# Nanobody substitutions against a 6-phosphogluconate dehydrogenase NADP-binding domain-containing protein

The target was a 6-phosphogluconate dehydrogenase NADP-binding domain-containing protein, possibly just one domain of it. The site spanned a helix, several largely hydrophobic strands and neighboring loops, and the binder was a 122-residue nanobody.

Target sequence: MSPQLAWIGLGNMGRVGIPYLGMCKNLVEKGDLDKPLIIFNRTQKRATDLSARLPSGTSTVASSLEEAVSKADIVFTCLGDDAAIKDTIGAAVKGNVEGKLFVDCSTVHPDTTDMLAESIKSQGAELVA

Starting nanobody: QVQLVESGGGSVQPGGSLRLSCVVSGYSFSWYVIGWFRQVPGKGLEWVSGIIVIIDPTYYADSVKGRFTISQDNAKNTVYLQMNSLKPEDTAMYYCAARNLLDRGAGGFSYWGKGTQVTVSS

All structures and outcomes were computed, and none was confirmed by experiment. Numbering runs sequentially along each chain, without an antibody scheme. Every substitution was made in the nanobody and compared with the baseline, the best design up to that round.

## Round 1: p.Tyr32Asn and p.Arg104Ile

This pair was predicted to bind better and became the baseline. In CDR3, Ile104 still packed against target Asp73, Ile74 and Leu101, but gave up arginine's salt bridge to Asp73 and hydrogen bond to the Gly99 backbone. CDR1 position 32 touched the target steadily in neither form, so the contacts left the gain unexplained.

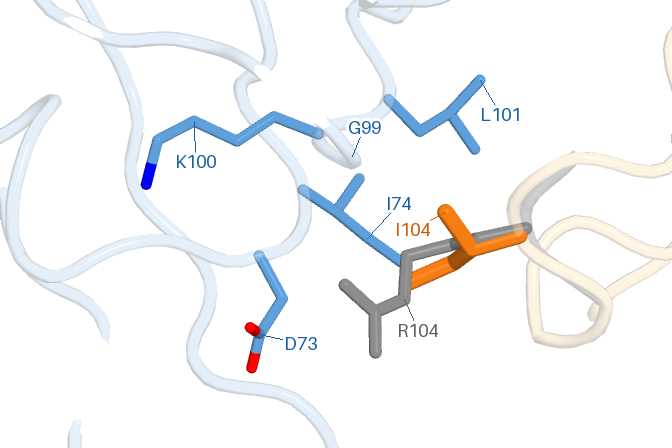
Position 104 (p.Arg104Ile) near target Asp73, Ile74 and Leu101, with the old side chain gray, the new orange and target residues blue. Here and below, any dashes link polar atoms that lie close in one sampled model; the discussion ignores those that don't recur across predictions.

## Round 2: p.Ile54Leu and p.Gly107Gln

The variant was a poorer predicted binder. In CDR2, Leu54 stayed against target Leu27 and Lys30 but lost the backbone hydrogen bond to Asn26, while Gln107 in CDR3 added packing on target Glu126. Binder Trp31 also lost its hydrogen bond, suggesting that the loops had shifted.

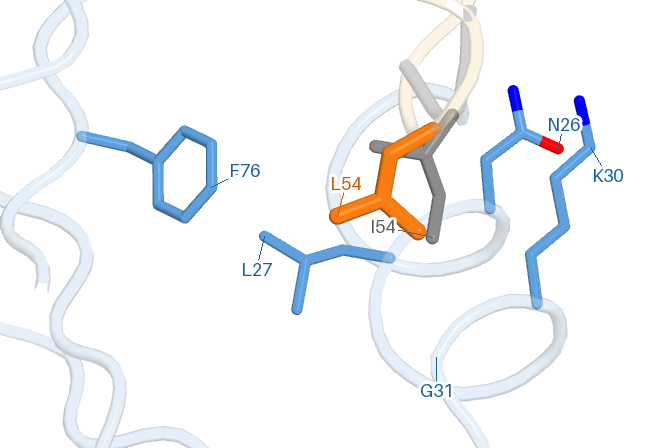
p.Ile54Leu beside target Asn26, Leu27 and Lys30.

## Round 3: p.Pro57Gly

Glycine at this CDR2 position was computed to be unfavorable. Proline had rested on target Met23 and Cys105, whereas glycine made no steady contact, and binder Ile55 lost touch with target Phe76. Removing the ring probably cost both hydrophobic surface and loop rigidity.

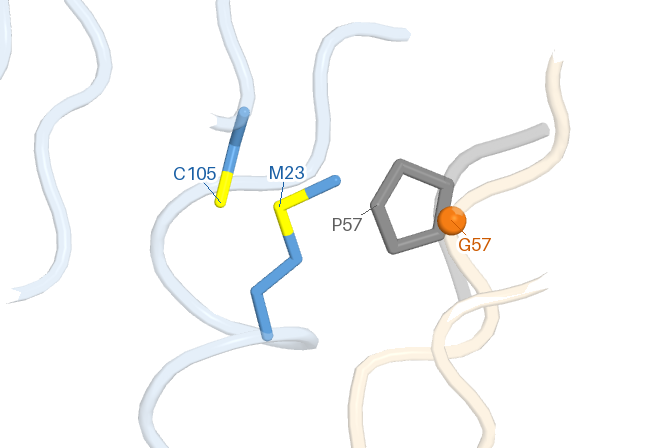
p.Pro57Gly with target Met23 and Cys105.

## Round 4: p.Trp31Asp and p.Ile52Leu

This design was expected to be a much weaker binder, and its placement was too uncertain to assign contacts. Trp31 in CDR1 had packed against target Leu5, Gly31 and Leu33 and hydrogen-bonded to the Gly31 backbone, while Ile52 in CDR2 only grazed the target. A small, charged aspartate plausibly suited that hydrophobic patch poorly, though it was not tested alone.

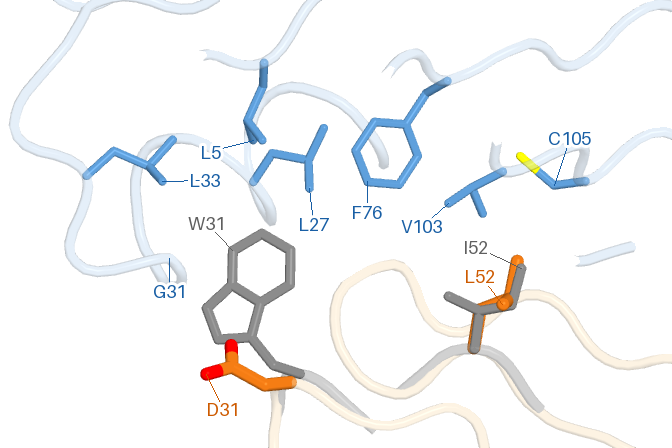
p.Trp31Asp and p.Ile52Leu laid onto the earlier design's pose, near target Leu5, Leu33 and Val103.

## Round 5: p.Pro57Leu and p.Gly105Gln

Together these were computed to be favorable and were carried forward. Leu57 kept proline's contact with target Cys105 but not Met23. In CDR3, Gln105 hydrogen-bonded to the target Gly99 backbone, replacing glycine's backbone bond to Glu126. Binder Trp31 also reached target Leu27, and binder Tyr59 switched its hydrogen bond from the target's Cys105 backbone to that of Asp104. Neither substitution could be credited separately.

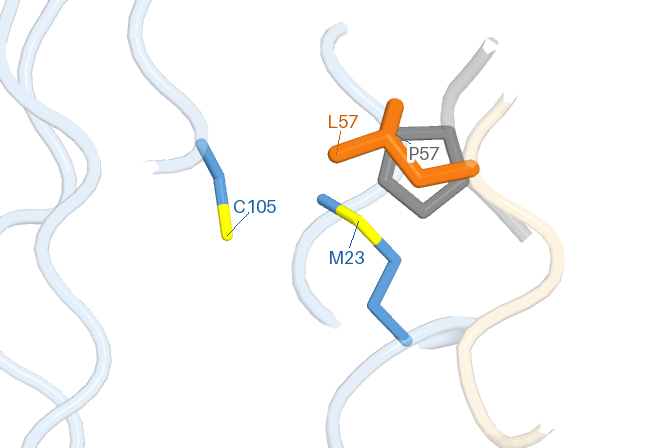
p.Pro57Leu next to target Met23 and Cys105.

## Round 6: p.Trp31Tyr and p.Gly107Arg

The combination was predicted to bind worse. Tyr31 preserved the contacts with target Gly31 but not Leu5 or Leu27, perhaps because its single ring covered less surface. Arg107 lay against target Glu126 without forming a salt bridge, and binder Ile104 lost most of its packing.

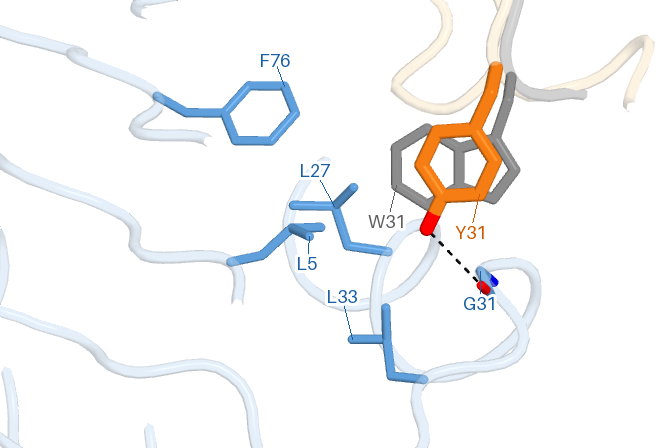
p.Trp31Tyr among target Leu5, Leu27 and Gly31.

## Round 7: p.Val33Tyr

This single CDR1 substitution gave a better predicted binder and a new baseline. Valine had only brushed target Val128, whereas tyrosine packed against it, the larger ring apparently bridging a gap to the hydrophobic strand. Binder Leu57 also picked up target Met23.

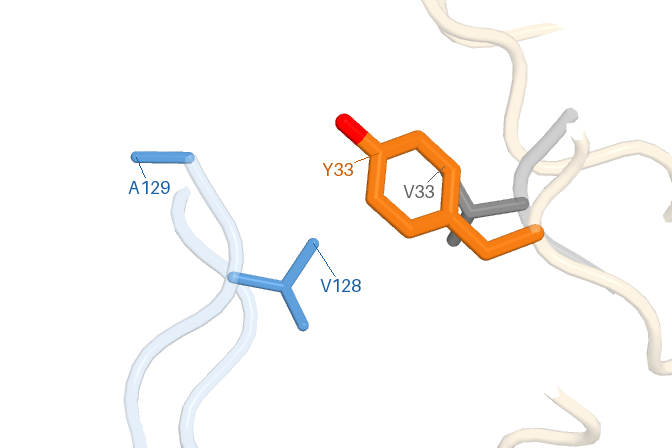
p.Val33Tyr by target Val128 and Ala129.

## Round 8: p.Ile104Arg

Restoring arginine left predicted binding about the same, and Ile104 stayed. Arginine recovered the salt bridge to target Asp73 and the hydrogen bond to the Gly99 backbone, but surrendered packing on target Ile74, Lys100 and Leu101. Polar and hydrophobic contacts seemed to trade evenly, which cautioned against crediting isoleucine for round 1.

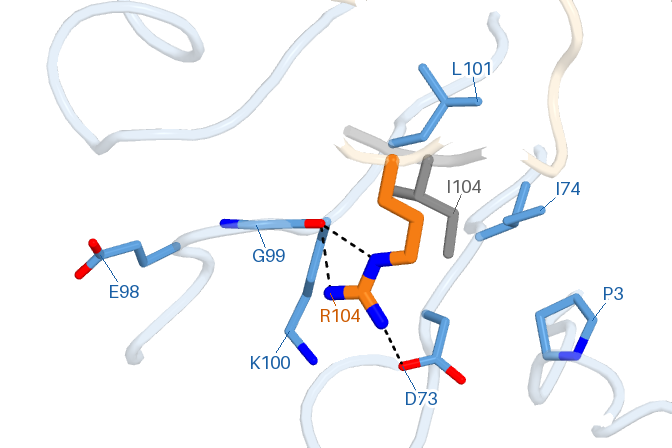
p.Ile104Arg with target Asp73, Ile74, Gly99 and Leu101.

## Round 9: p.Leu57Asp and p.Ser110Gln

These substitutions were computed to be strongly unfavorable. Leucine had covered target Met23 and Cys105, but aspartate scarcely reached Cys105. CDR3 position 110 had no steady contact before or after, making a carboxylate beside those nonpolar side chains the likelier, though unproven, cause.

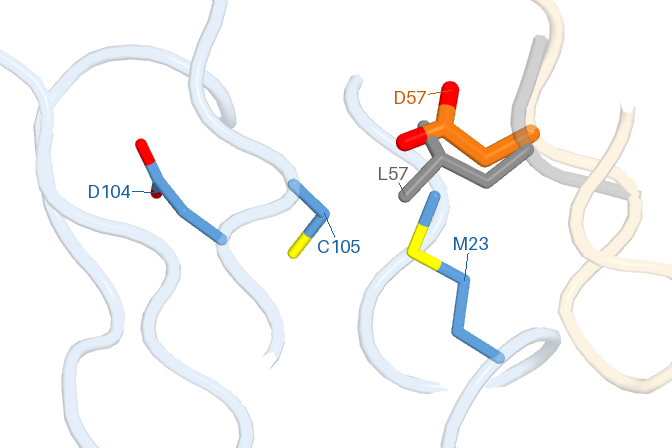
p.Leu57Asp near target Met23 and Cys105.

## Round 10: p.Ile55Phe

Phenylalanine in this CDR2 position was expected to make a weaker binder. It retained isoleucine's contacts with target Met23, Leu27 and Phe76 and added Trp7 and Cys105. However, binder Ile54 lost target Lys30 and binder Leu57 lost Met23, so the bulkier ring may have displaced its neighbors.

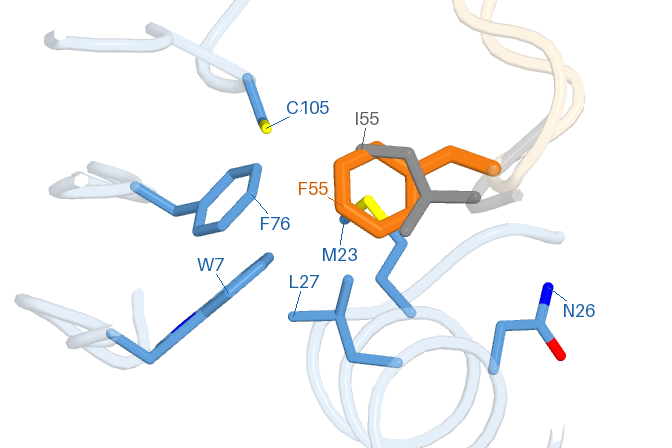
p.Ile55Phe amid target Trp7, Met23, Leu27, Phe76 and Cys105.

## Round 11: p.Trp31Ile and p.Tyr33Val

The pair was predicted to bind far worse. Ile31 touched only target Gly31, losing Leu5, Leu27 and the hydrogen bond, while Val33 fell short of target Val128. Binder Leu102 gained contact with target Leu5 and Leu33, but that apparently could not replace both aromatic side chains.

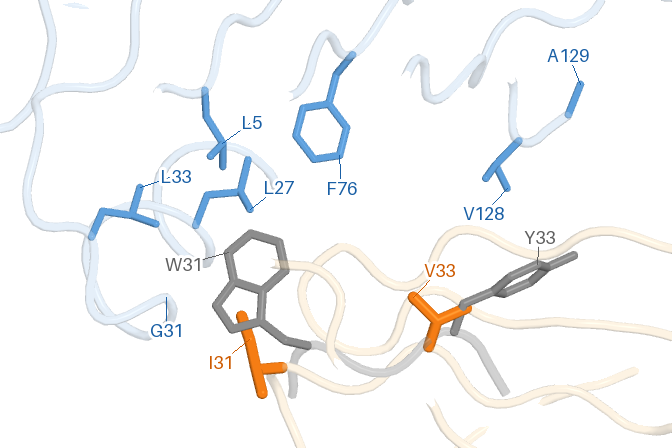
p.Trp31Ile and p.Tyr33Val with target Leu5, Leu27, Gly31 and Val128.

## Round 12: p.Ile52Val and p.Arg99Gly

This variant was a much poorer predicted binder. Position 52 remained at the margin of the interface. In CDR3, Gly99 made no steady contact where arginine had formed a salt bridge with target Glu126, and binder Gly107 lost its backbone bond to the same glutamate. Losing the long side chain may have loosened the whole loop.

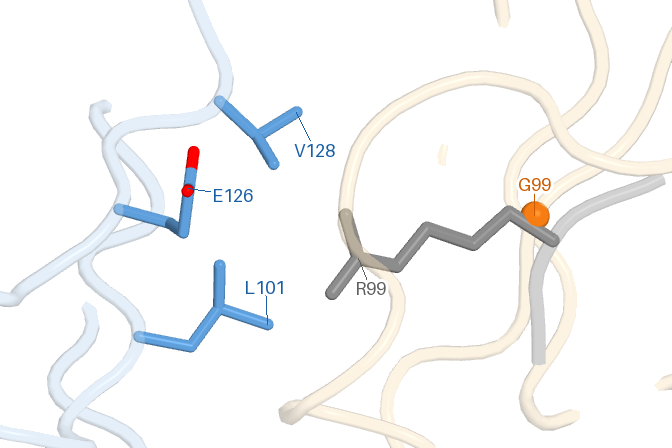
p.Arg99Gly beside target Leu101, Glu126 and Val128.

## Round 13: p.Tyr33Pro and p.Gln105Ser

The design was expected to be a far weaker binder, and no reliable binding geometry emerged. Tyr33 had packed on target Val128, while Gln105 was by then only skimming target Gly99. Proline removed the aromatic ring and could have distorted the backbone, although serine's share was unknown.

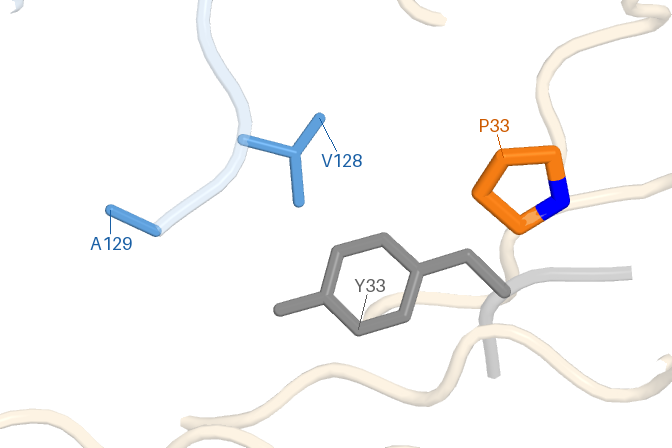
p.Tyr33Pro with target Val128 and Ala129.

## Round 14: p.Ile54Gly and p.Leu57Tyr

These CDR2 substitutions were computed to be highly unfavorable, with the nanobody's position again uncertain. Ile54 had lain along target Asn26, Leu27 and Lys30, and Leu57 against Met23 and Cys105. Stripping one side chain while enlarging the other might have spoiled the fit to the helix.

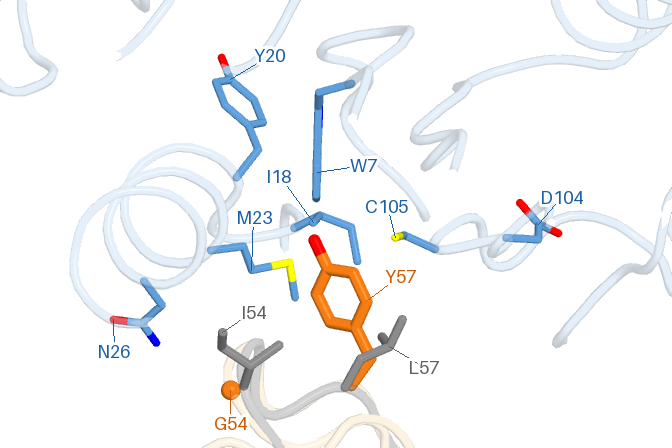
p.Ile54Gly and p.Leu57Tyr laid onto the earlier design's pose, near target Met23, Asn26 and Cys105.

## Round 15: p.Trp31Leu and p.Leu57Arg

This combination was predicted to bind much worse. Leu31, like isoleucine earlier, kept only the packing on target Gly31. Arg57 gained hydrogen bonds to the backbone of target Cys105 and Ser106 but left Met23. The new bonds apparently did not offset the lost hydrophobic contacts.

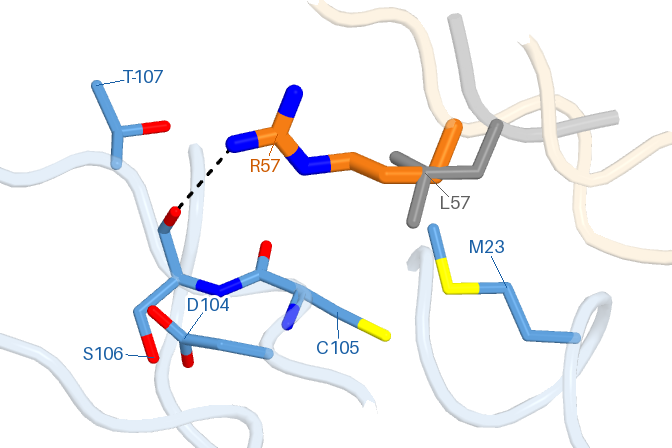
p.Leu57Arg near target Met23, Cys105 and Ser106.

## Round 16: p.Tyr59Arg and p.Gly107Ala

The pair was expected to give a stronger binder and was kept. In CDR2, Arg59 lost tyrosine's packing on target Ala129 but hydrogen-bonded to the backbone of Ser106 as well as Asp104, as suits a guanidinium group with several donors. Ala107 lost glycine's backbone bond to target Glu126. Binder Arg99 exchanged its Glu126 salt bridge for packing on target Leu101 and Val128, so that bridge appeared dispensable. The two substitutions were not separated.

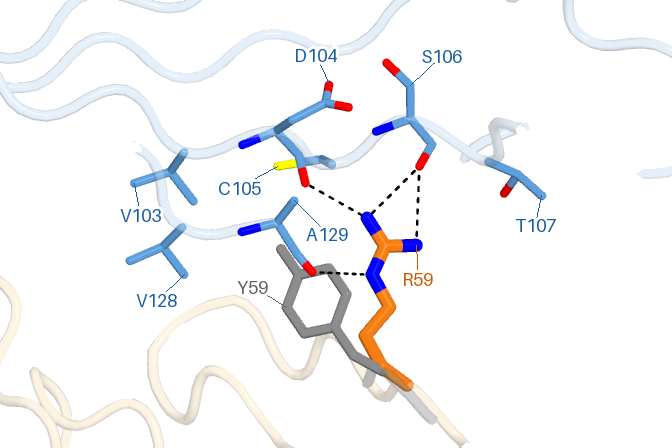
p.Tyr59Arg alongside target Asp104, Cys105 and Ser106.

## The resulting design

The round 16 design was the best overall, predicted to bind far better than the start through a confidently modelled interface. It carried p.Tyr32Asn, p.Val33Tyr, p.Pro57Leu, p.Tyr59Arg, p.Arg104Ile, p.Gly105Gln and p.Gly107Ala.

Final nanobody: QVQLVESGGGSVQPGGSLRLSCVVSGYSFSWNYIGWFRQVPGKGLEWVSGIIVIIDLTRYADSVKGRFTISQDNAKNTVYLQMNSLKPEDTAMYYCAARNLLDIQAAGFSYWGKGTQVTVSS

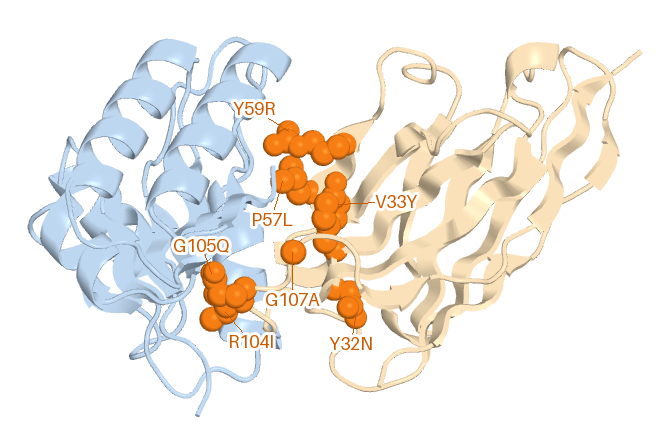
The whole final complex, with the target pale blue, the binder pale orange and side chains differing from the start as orange spheres.

## What the predictions favored

The predictions favored a well-fitted hydrophobic center. In CDR1, that meant Trp31 against target Leu5, Leu27 and Gly31, and Tyr33 reaching target Val128. In CDR2, it meant aliphatic side chains: Ile54 along the helix, Ile55 against target Met23, Leu27 and Phe76, and Leu57 over target Met23 and Cys105.

Around that center, the favored design had hydrogen-bond donors facing target backbone, with Arg59 at Asp104 and Ser106, and Gln105 at Gly99 and Lys100. It kept a long side chain at binder position 99 and a small one at 107. Binder position 104 accepted isoleucine or arginine.

The predictions argued against glycine at binder position 57 and phenylalanine at 55. On evidence from paired substitutions only, they also disfavored replacing Trp31, Tyr33, Ile54 or Arg99, putting charge or tyrosine at 57, and adding a long side chain at 107.